A tryptophan in one of the target's helices marks this site, along with a glutamate and an arginine in nearby loops. The target is an AlpA family phage regulatory protein from Burkholderiaceae, and the binder is a nanobody (VHH). All structures and binding outcomes here are predictions, with no experimental measurements behind them.

Target: MEHQTNAVALHRLPYVCQLTGLRKSTIYSMMRNGEFPRPVQIGRRAVAWRQGDLDAWICTRRPAALPAANALGRRLARNGAVSTENQ

Starting nanobody: QVQLVQSGGGLVQAGGSLRLSCAASVRLSSINVMGWYRQAPGKQRELVADITSSGSTYYADSGKGRFTISRDNAKNTVYLQMNRLKPEDTAVYYCHAGRWSAYYPPAWGQGTQVTVSS

A model of the two together, with the target as the first chain:
Amino acid sequence: MEHQTNAVALHRLPYVCQLTGLRKSTIYSMMRNGEFPRPVQIGRRAVAWRQGDLDAWICTRRPAALPAANALGRRLARNGAVSTENQ
Amino acid sequence: QVQLVQSGGGLVQAGGSLRLSCAASVRLSSINVMGWYRQAPGKQRELVADITSSGSTYYADSGKGRFTISRDNAKNTVYLQMNRLKPEDTAVYYCHAGRWSAYYPPAWGQGTQVTVSS
Repeated sequence: MEHQTNAVALHRLPYVCQLTGLRKSTIYSMMRNGEFPRPVQIGRRAVAWRQGDLDAWICTRRPAALPAANALGRRLARNGAVSTENQ
Repeated sequence: QVQLVQSGGGLVQAGGSLRLSCAASVRLSSINVMGWYRQAPGKQRELVADITSSGSTYYADSGKGRFTISRDNAKNTVYLQMNRLKPEDTAVYYCHAGRWSAYYPPAWGQGTQVTVSS
């Protein structure tokens, strides 16, 4: 029941930034590179994104690469502070 | 509706190579992501690799370093080069094409058997 109104929703840029966690500049850069859905025109100088197009894009996101080993957290000079572990 | 026609599978000995091809019925510029999934008997279908229209690639860990995905816009075709094949790579490989649009559902190829003998 909660999903009955989402299929045709149009969203302006502030909502899209909130939905994706991306900044405005990133969204426009990604559109230029073909990495983000293009909006539809809803007025003479106004655009919005279809919820369905955003959902399709979300479904193609891939897991992030894991960072290389925890080198930063384990880059100890040999100072001997290593084993202050508590319970 | 996008149609995807696969070719290039078959039987190969361990350590060998195969190249899979996937031809699309539409221009690749109208497809946001293409790639391959694979499914071994009794296992879930898993992503192998994909490539976006801008050329960004993703490889699952199982094939990283051995597989290379590429696209040829002139032939409307995406390729998966699989090197140093292992028996664990034995599966049916499915080409996949996705658009970021509610109006165009994702498309799948017919499947191609890859069998790697030890």

Numbering runs sequentially along each chain, not by an antibody scheme. Every substitution is in the nanobody, and each trial is compared with the baseline, the best design up to that point.

## Trial 1: W100Q

W100, in CDR3, lies against the target's G34, E35, F36, P37, A56 and W57 and hydrogen bonds to its T60. With glutamine, predicted binding is far weaker. No reliable pose emerges, probably because a small polar side chain cannot cover this largely nonpolar patch.

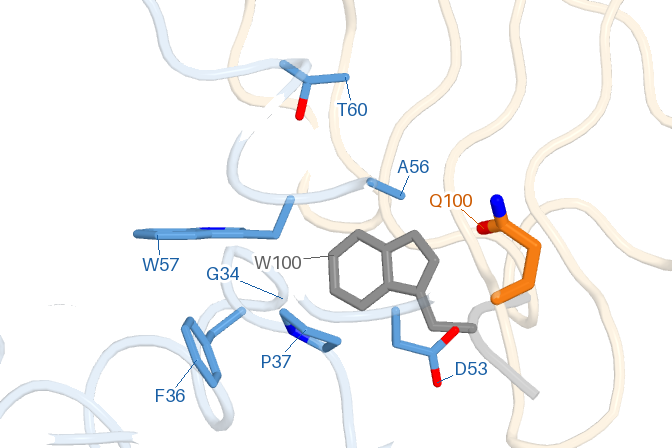
W100Q, with the old side chain gray, the new one orange and target residues, including F36, W57 and T60, blue. Throughout, dashed lines are the polar contacts of just the one model drawn; a bond that most other predictions lack is treated as absent in the text.

## Trial 2: W100L

Leucine replaces the same tryptophan beside the target's P37 and W57. This variant is predicted to bind much worse, and its placement is uncertain. Hydrophobicity alone seems insufficient: leucine lacks both the broad ring and the hydrogen bond donor.

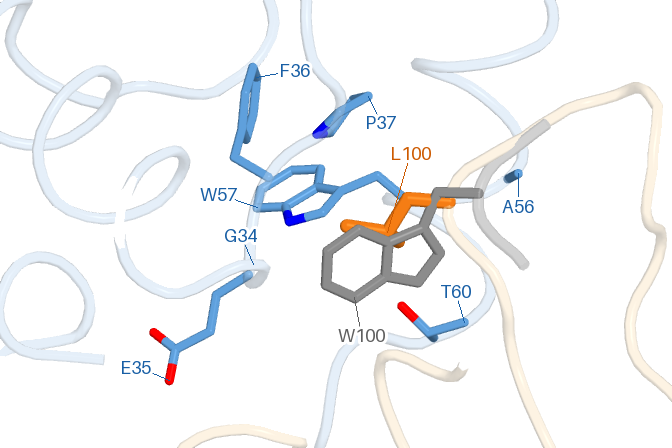
W100L beside target F36, P37, W57 and T60.

## Trial 3: W100Y+S101M

Tyrosine takes over W100's patch, while methionine replaces S101, which grazes the target's D53 and A56. Predicted binding is much weaker, with no dependable pose. A smaller aromatic ring may fit poorly, though methionine could share the blame.

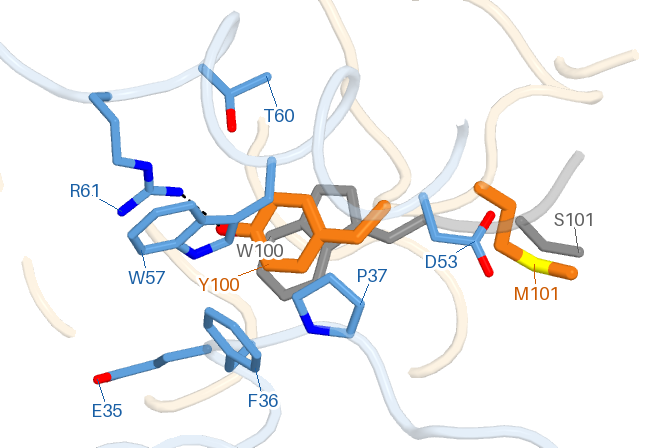
W100Y+S101M near target P37, D53, W57 and T60.

## Trial 4: D50N

D50, in CDR2, forms a salt bridge with the target's R62. The asparagine variant is predicted to bind far worse and cannot be placed confidently. Asparagine keeps roughly the same shape, so the missing negative charge is the likely cause.

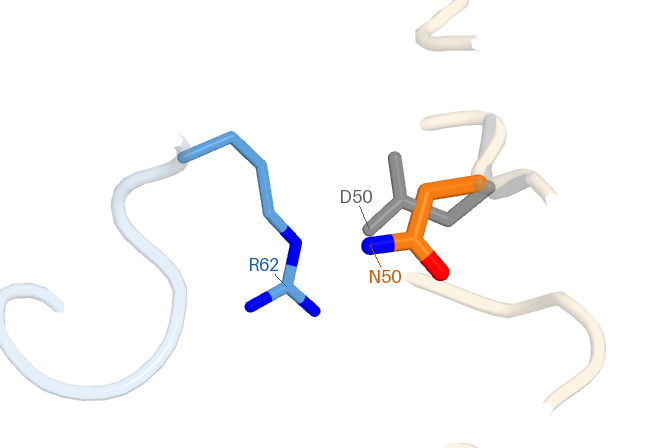
D50N laid onto the earlier design's pose, beside target R62.

## Trial 5: S54H+W100H

Histidines replace W100, on the patch around target W57, and CDR2's S54, which touches and hydrogen bonds to target E35. Predicted binding is weaker. The new contacts are uncertain; losing the tryptophan is a plausible cause, but the two effects cannot be separated.

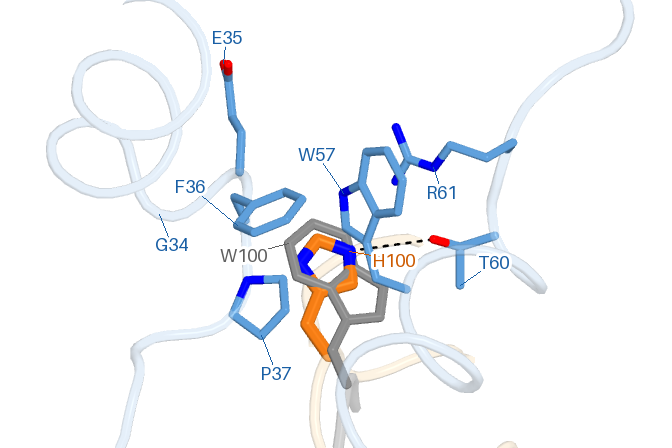
W100H among target E35, F36, P37 and W57.

## Trial 6: R99Y

R99, in CDR3, only brushes the target's A56. With tyrosine there, the nanobody is predicted to bind worse. No trustworthy pose results, and arginine's marginal contact does not explain the loss.

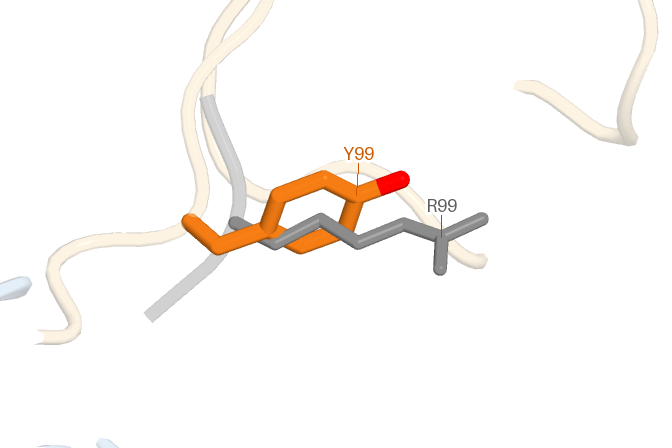
R99Y laid onto the earlier design's pose, with no target residue close enough to draw.

## Trial 7: S54K

Lysine replaces the serine that hydrogen bonds to target E35. Predicted binding is about the same, so S54 stays. K54 rests against the target's N33 and G34. Elsewhere, the binder's S56 gains hydrogen bonds to target R62, D50 packs against that arginine, and W100 loses its contact with target A56. These gains and losses may cancel.

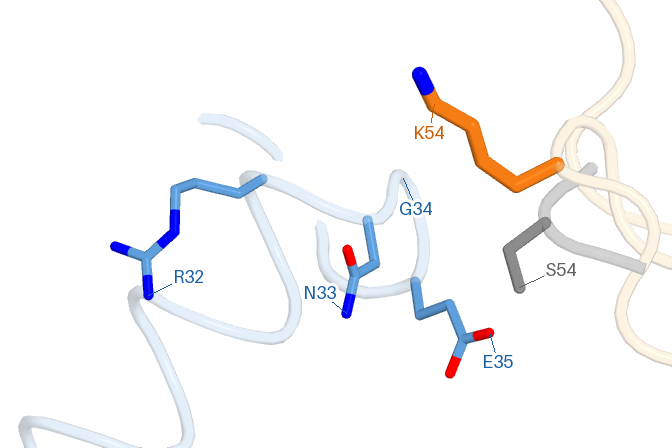
S54K beside target R32, N33, G34 and E35.

## Trial 8: S54T+Y103L

S54 bonds to the target's E35, and Y103, in CDR3, leans on its R50. Changing them to threonine and leucine gives weaker predicted binding and an unresolved pose. Either the added branch at 54 or the lost ring at 103 could be responsible.

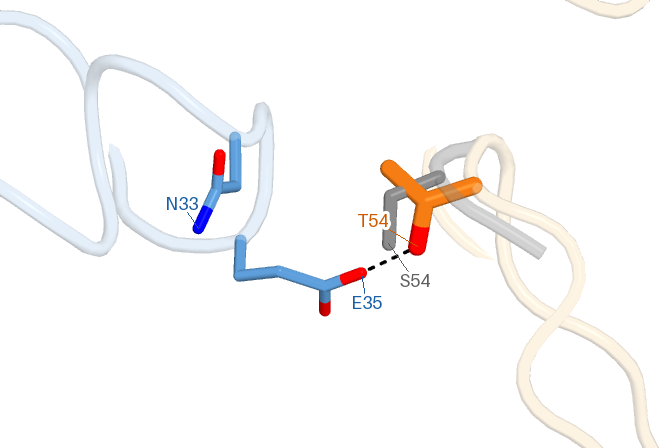
S54T next to target N33 and E35.

## Trial 9: S101E

S101 makes only glancing contact with the target's D53 and A56. The glutamate variant is predicted to bind worse. Its placement is unreliable, but repulsion from target D53 is a reasonable guess.

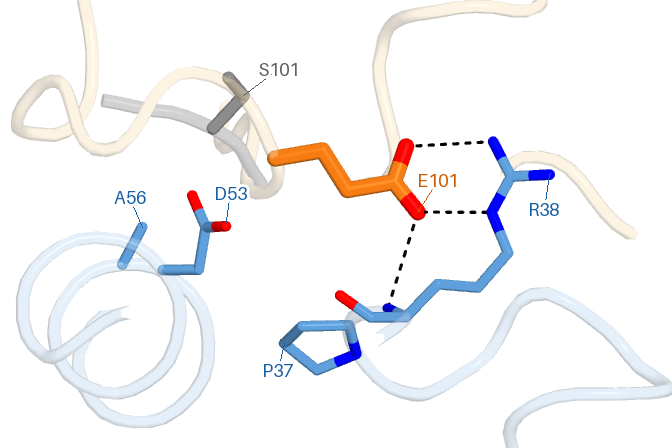
S101E with target P37, R38, D53 and A56.

## Trial 10: Y58W+A102W

Y58, in CDR2, rests on the target's R62 and P63. A102, in CDR3, touches target G52 and bonds through its backbone to target D53. With tryptophan at both positions, predicted binding is stronger, and this becomes the baseline.

Those contacts all survive. W58 adds a hydrogen bond to the backbone of target P63, while W102 reaches the target's V8 and R50. The larger rings probably cover surface that was unused, though neither can take the credit alone.

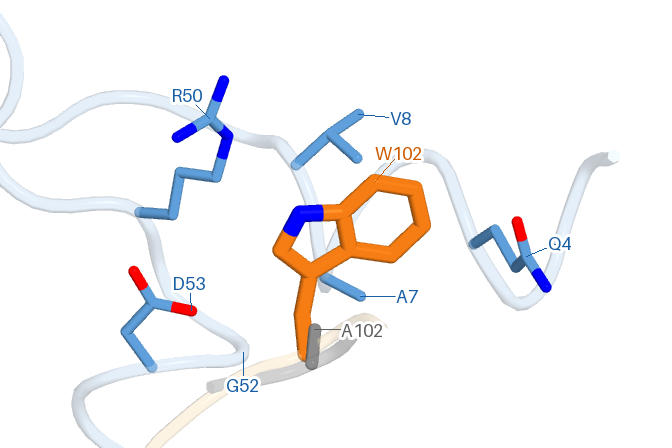
A102W among target V8, R50, G52 and D53.

## Trial 11: S53G+S101P

In this baseline, CDR2's S53 skims the target's G34, and S101 skims its G52, D53 and A56. The double variant is predicted to bind far worse, without a convincing pose. Such light contacts explain little. Glycine loosens a backbone and proline restricts it, so altered loop shape is a possibility.

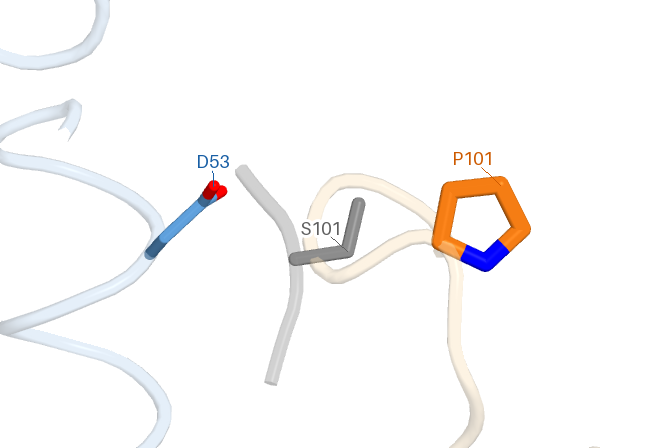
S101P laid onto the earlier design's pose, near target D53.

## Trial 12: W58Y+W102S

W58 contacts the target's R62 and P63, and W102 covers its V8, R50 and G52. With tyrosine and serine, predicted binding is much weaker. Y58 keeps its packing but loses the bond to target P63, and S102 retains only target G52 and the backbone bond to D53. This supports the value of the tryptophan pair without separating its members.

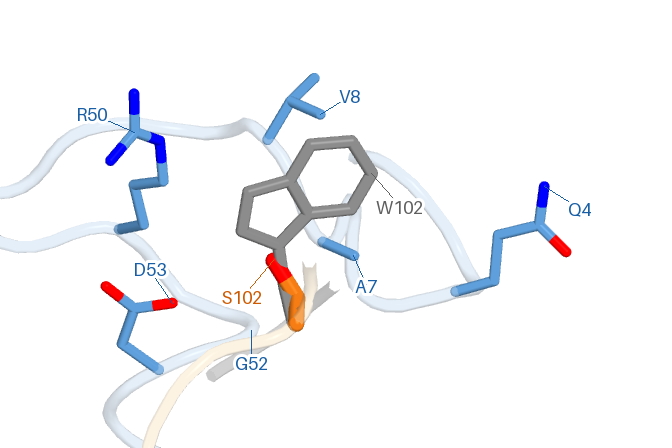
W102S beside target V8, R50, G52 and D53.

## Trial 13: S56T

The binder's S56, in CDR2, hydrogen bonds to target E35. Threonine leaves predicted binding essentially unchanged and is not carried forward. T56 hardly reaches the glutamate, suggesting that this bond is dispensable in the current baseline.

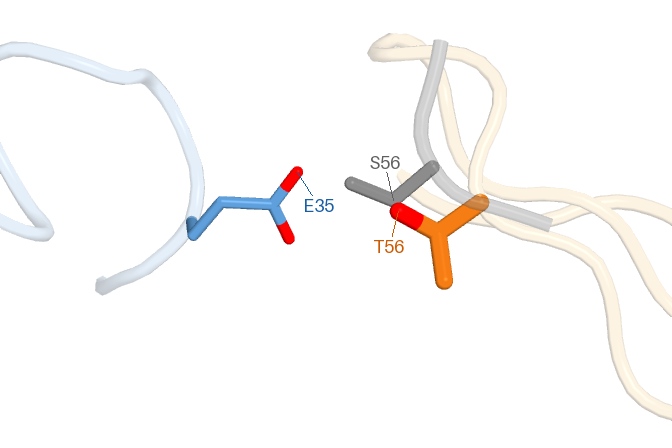
S56T next to target E35.

## Trial 14: S54L

Leucine removes the hydroxyl with which S54 bonds to target E35. The result is predicted to bind much worse. L54 sits against target N33 instead, and the binder's S56 also loses its bond to E35. Lysine gave up the same serine bond without penalty in an earlier baseline, so the difference may be that leucine brings no compensating bonds.

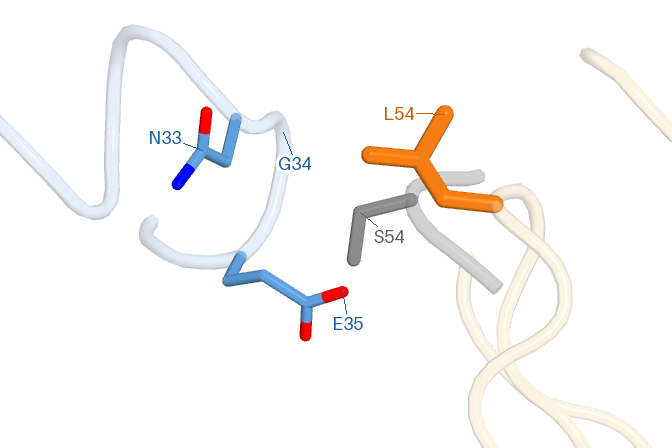
S54L near target N33, G34 and E35.

## Trial 15: S54G

Glycine removes S54's side chain, and with it the hydroxyl facing target E35. The variant is predicted to bind better and becomes the baseline. G54 makes a backbone-to-backbone hydrogen bond with target G34, and the backbone of the binder's S56 gains one to E35. Glycine's small size and flexibility probably let the two loops fit more closely.

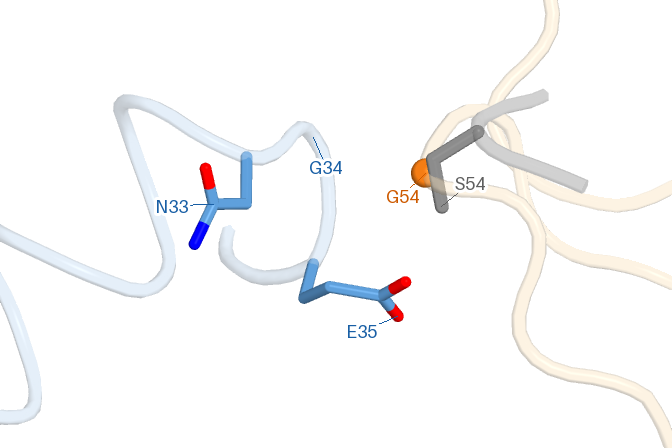
S54G alongside target N33, G34 and E35.

## Trial 16: T52K+W102F

T52, in CDR2, touches and hydrogen bonds to target E35, while W102 lies over the target's V8, R50 and G52. Predicted binding is far weaker with lysine and phenylalanine.

K52 still touches E35 but loses the bond and brings positive charge near target R62. The backbone bonds from the binder's G54 and S56 also disappear. F102 contacts the target's A7, V8 and G52, leaving R50 to the binder's Y103. Disruption of CDR2 looks likely, although the smaller ring may contribute.

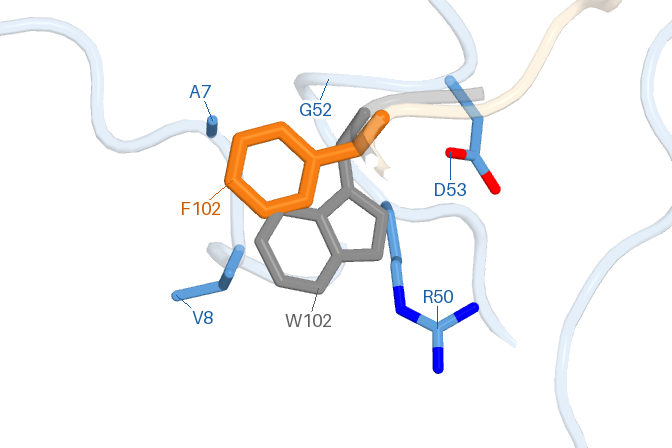
W102F among target A7, V8, R50, G52 and D53.

## Trial 17: R99F+S101V

Both residues flank W100 at the edge of the interface: R99 brushes the target's A56, and S101 its G52, D53 and A56. Together, the substitutions give stronger predicted binding, and both join the baseline.

F99 only grazes target A56 and V101 target D53, while W100 loses its contact with target G34, so contacts do not explain the gain. The pair might favor a suitable CDR3 conformation.

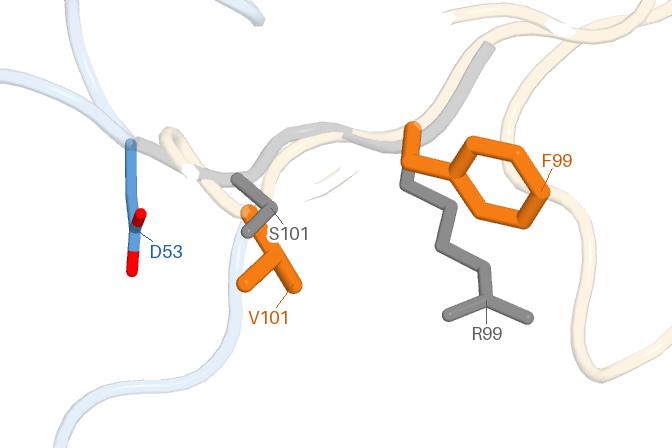
R99F+S101V with target D53.

## Trial 18: G54S+F99V

G54 bonds to the backbone of target G34, and F99 lightly touches target A56. With serine and valine, the nanobody is predicted to bind far worse, so the baseline stands.

S54 finds no stable contact, and V99 remains peripheral. The binder's S53 loses its bond to target G34, and S56 trades a bond to target E35 for bonds to R62. This fits glycine helping to seat CDR2, but valine's effect is not isolated.

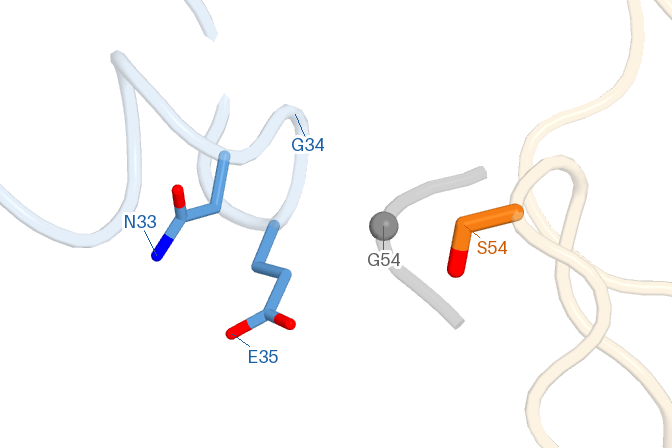
G54S beside target N33, G34 and E35.

## The resulting design

The best design comes from trial 17. It carries S54G+Y58W+R99F+S101V+A102W and is predicted to bind far better than the start, with a confidently modelled interface.

Final nanobody: QVQLVQSGGGLVQAGGSLRLSCAASVRLSSINVMGWYRQAPGKQRELVADITSGGSTWYADSGKGRFTISRDNAKNTVYLQMNRLKPEDTAVYYCHAGFWVWYYPPAWGQGTQVTVSS

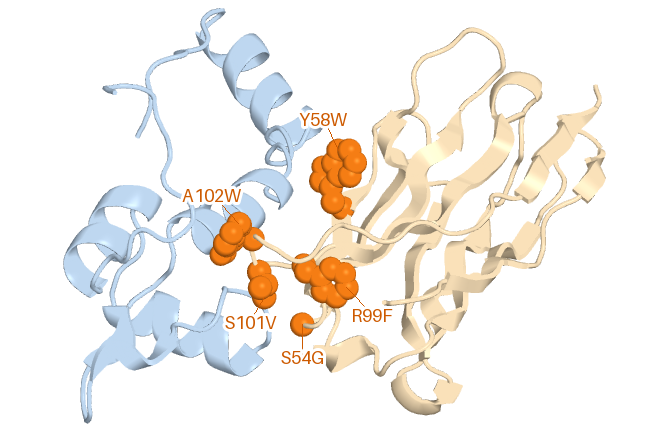
The final complex, with the target pale blue, the binder pale orange and side chains that differ from the start as orange spheres.

## What this target wants

The predictions favor tryptophan at binder position 100, covering the patch around target P37 and W57 and bonding to T60, and a negative charge at 50, opposite target R62. They also favor tryptophans at 58 and 102, tested as a pair, which reach target P63 and V8 respectively.

Along the target's G34 and E35, small CDR2 residues are preferred: glycine at 54, with T52, S53 and S56 supplying hydrogen bonds. The binder's F99 and V101 help together despite minimal contact.

The predictions argue against shrinking W100, neutralizing D50, or placing leucine at 54, tyrosine at 99 or glutamate at 101. Lysine at 52 and proline at 101 are also suspect, though each appears only alongside another substitution.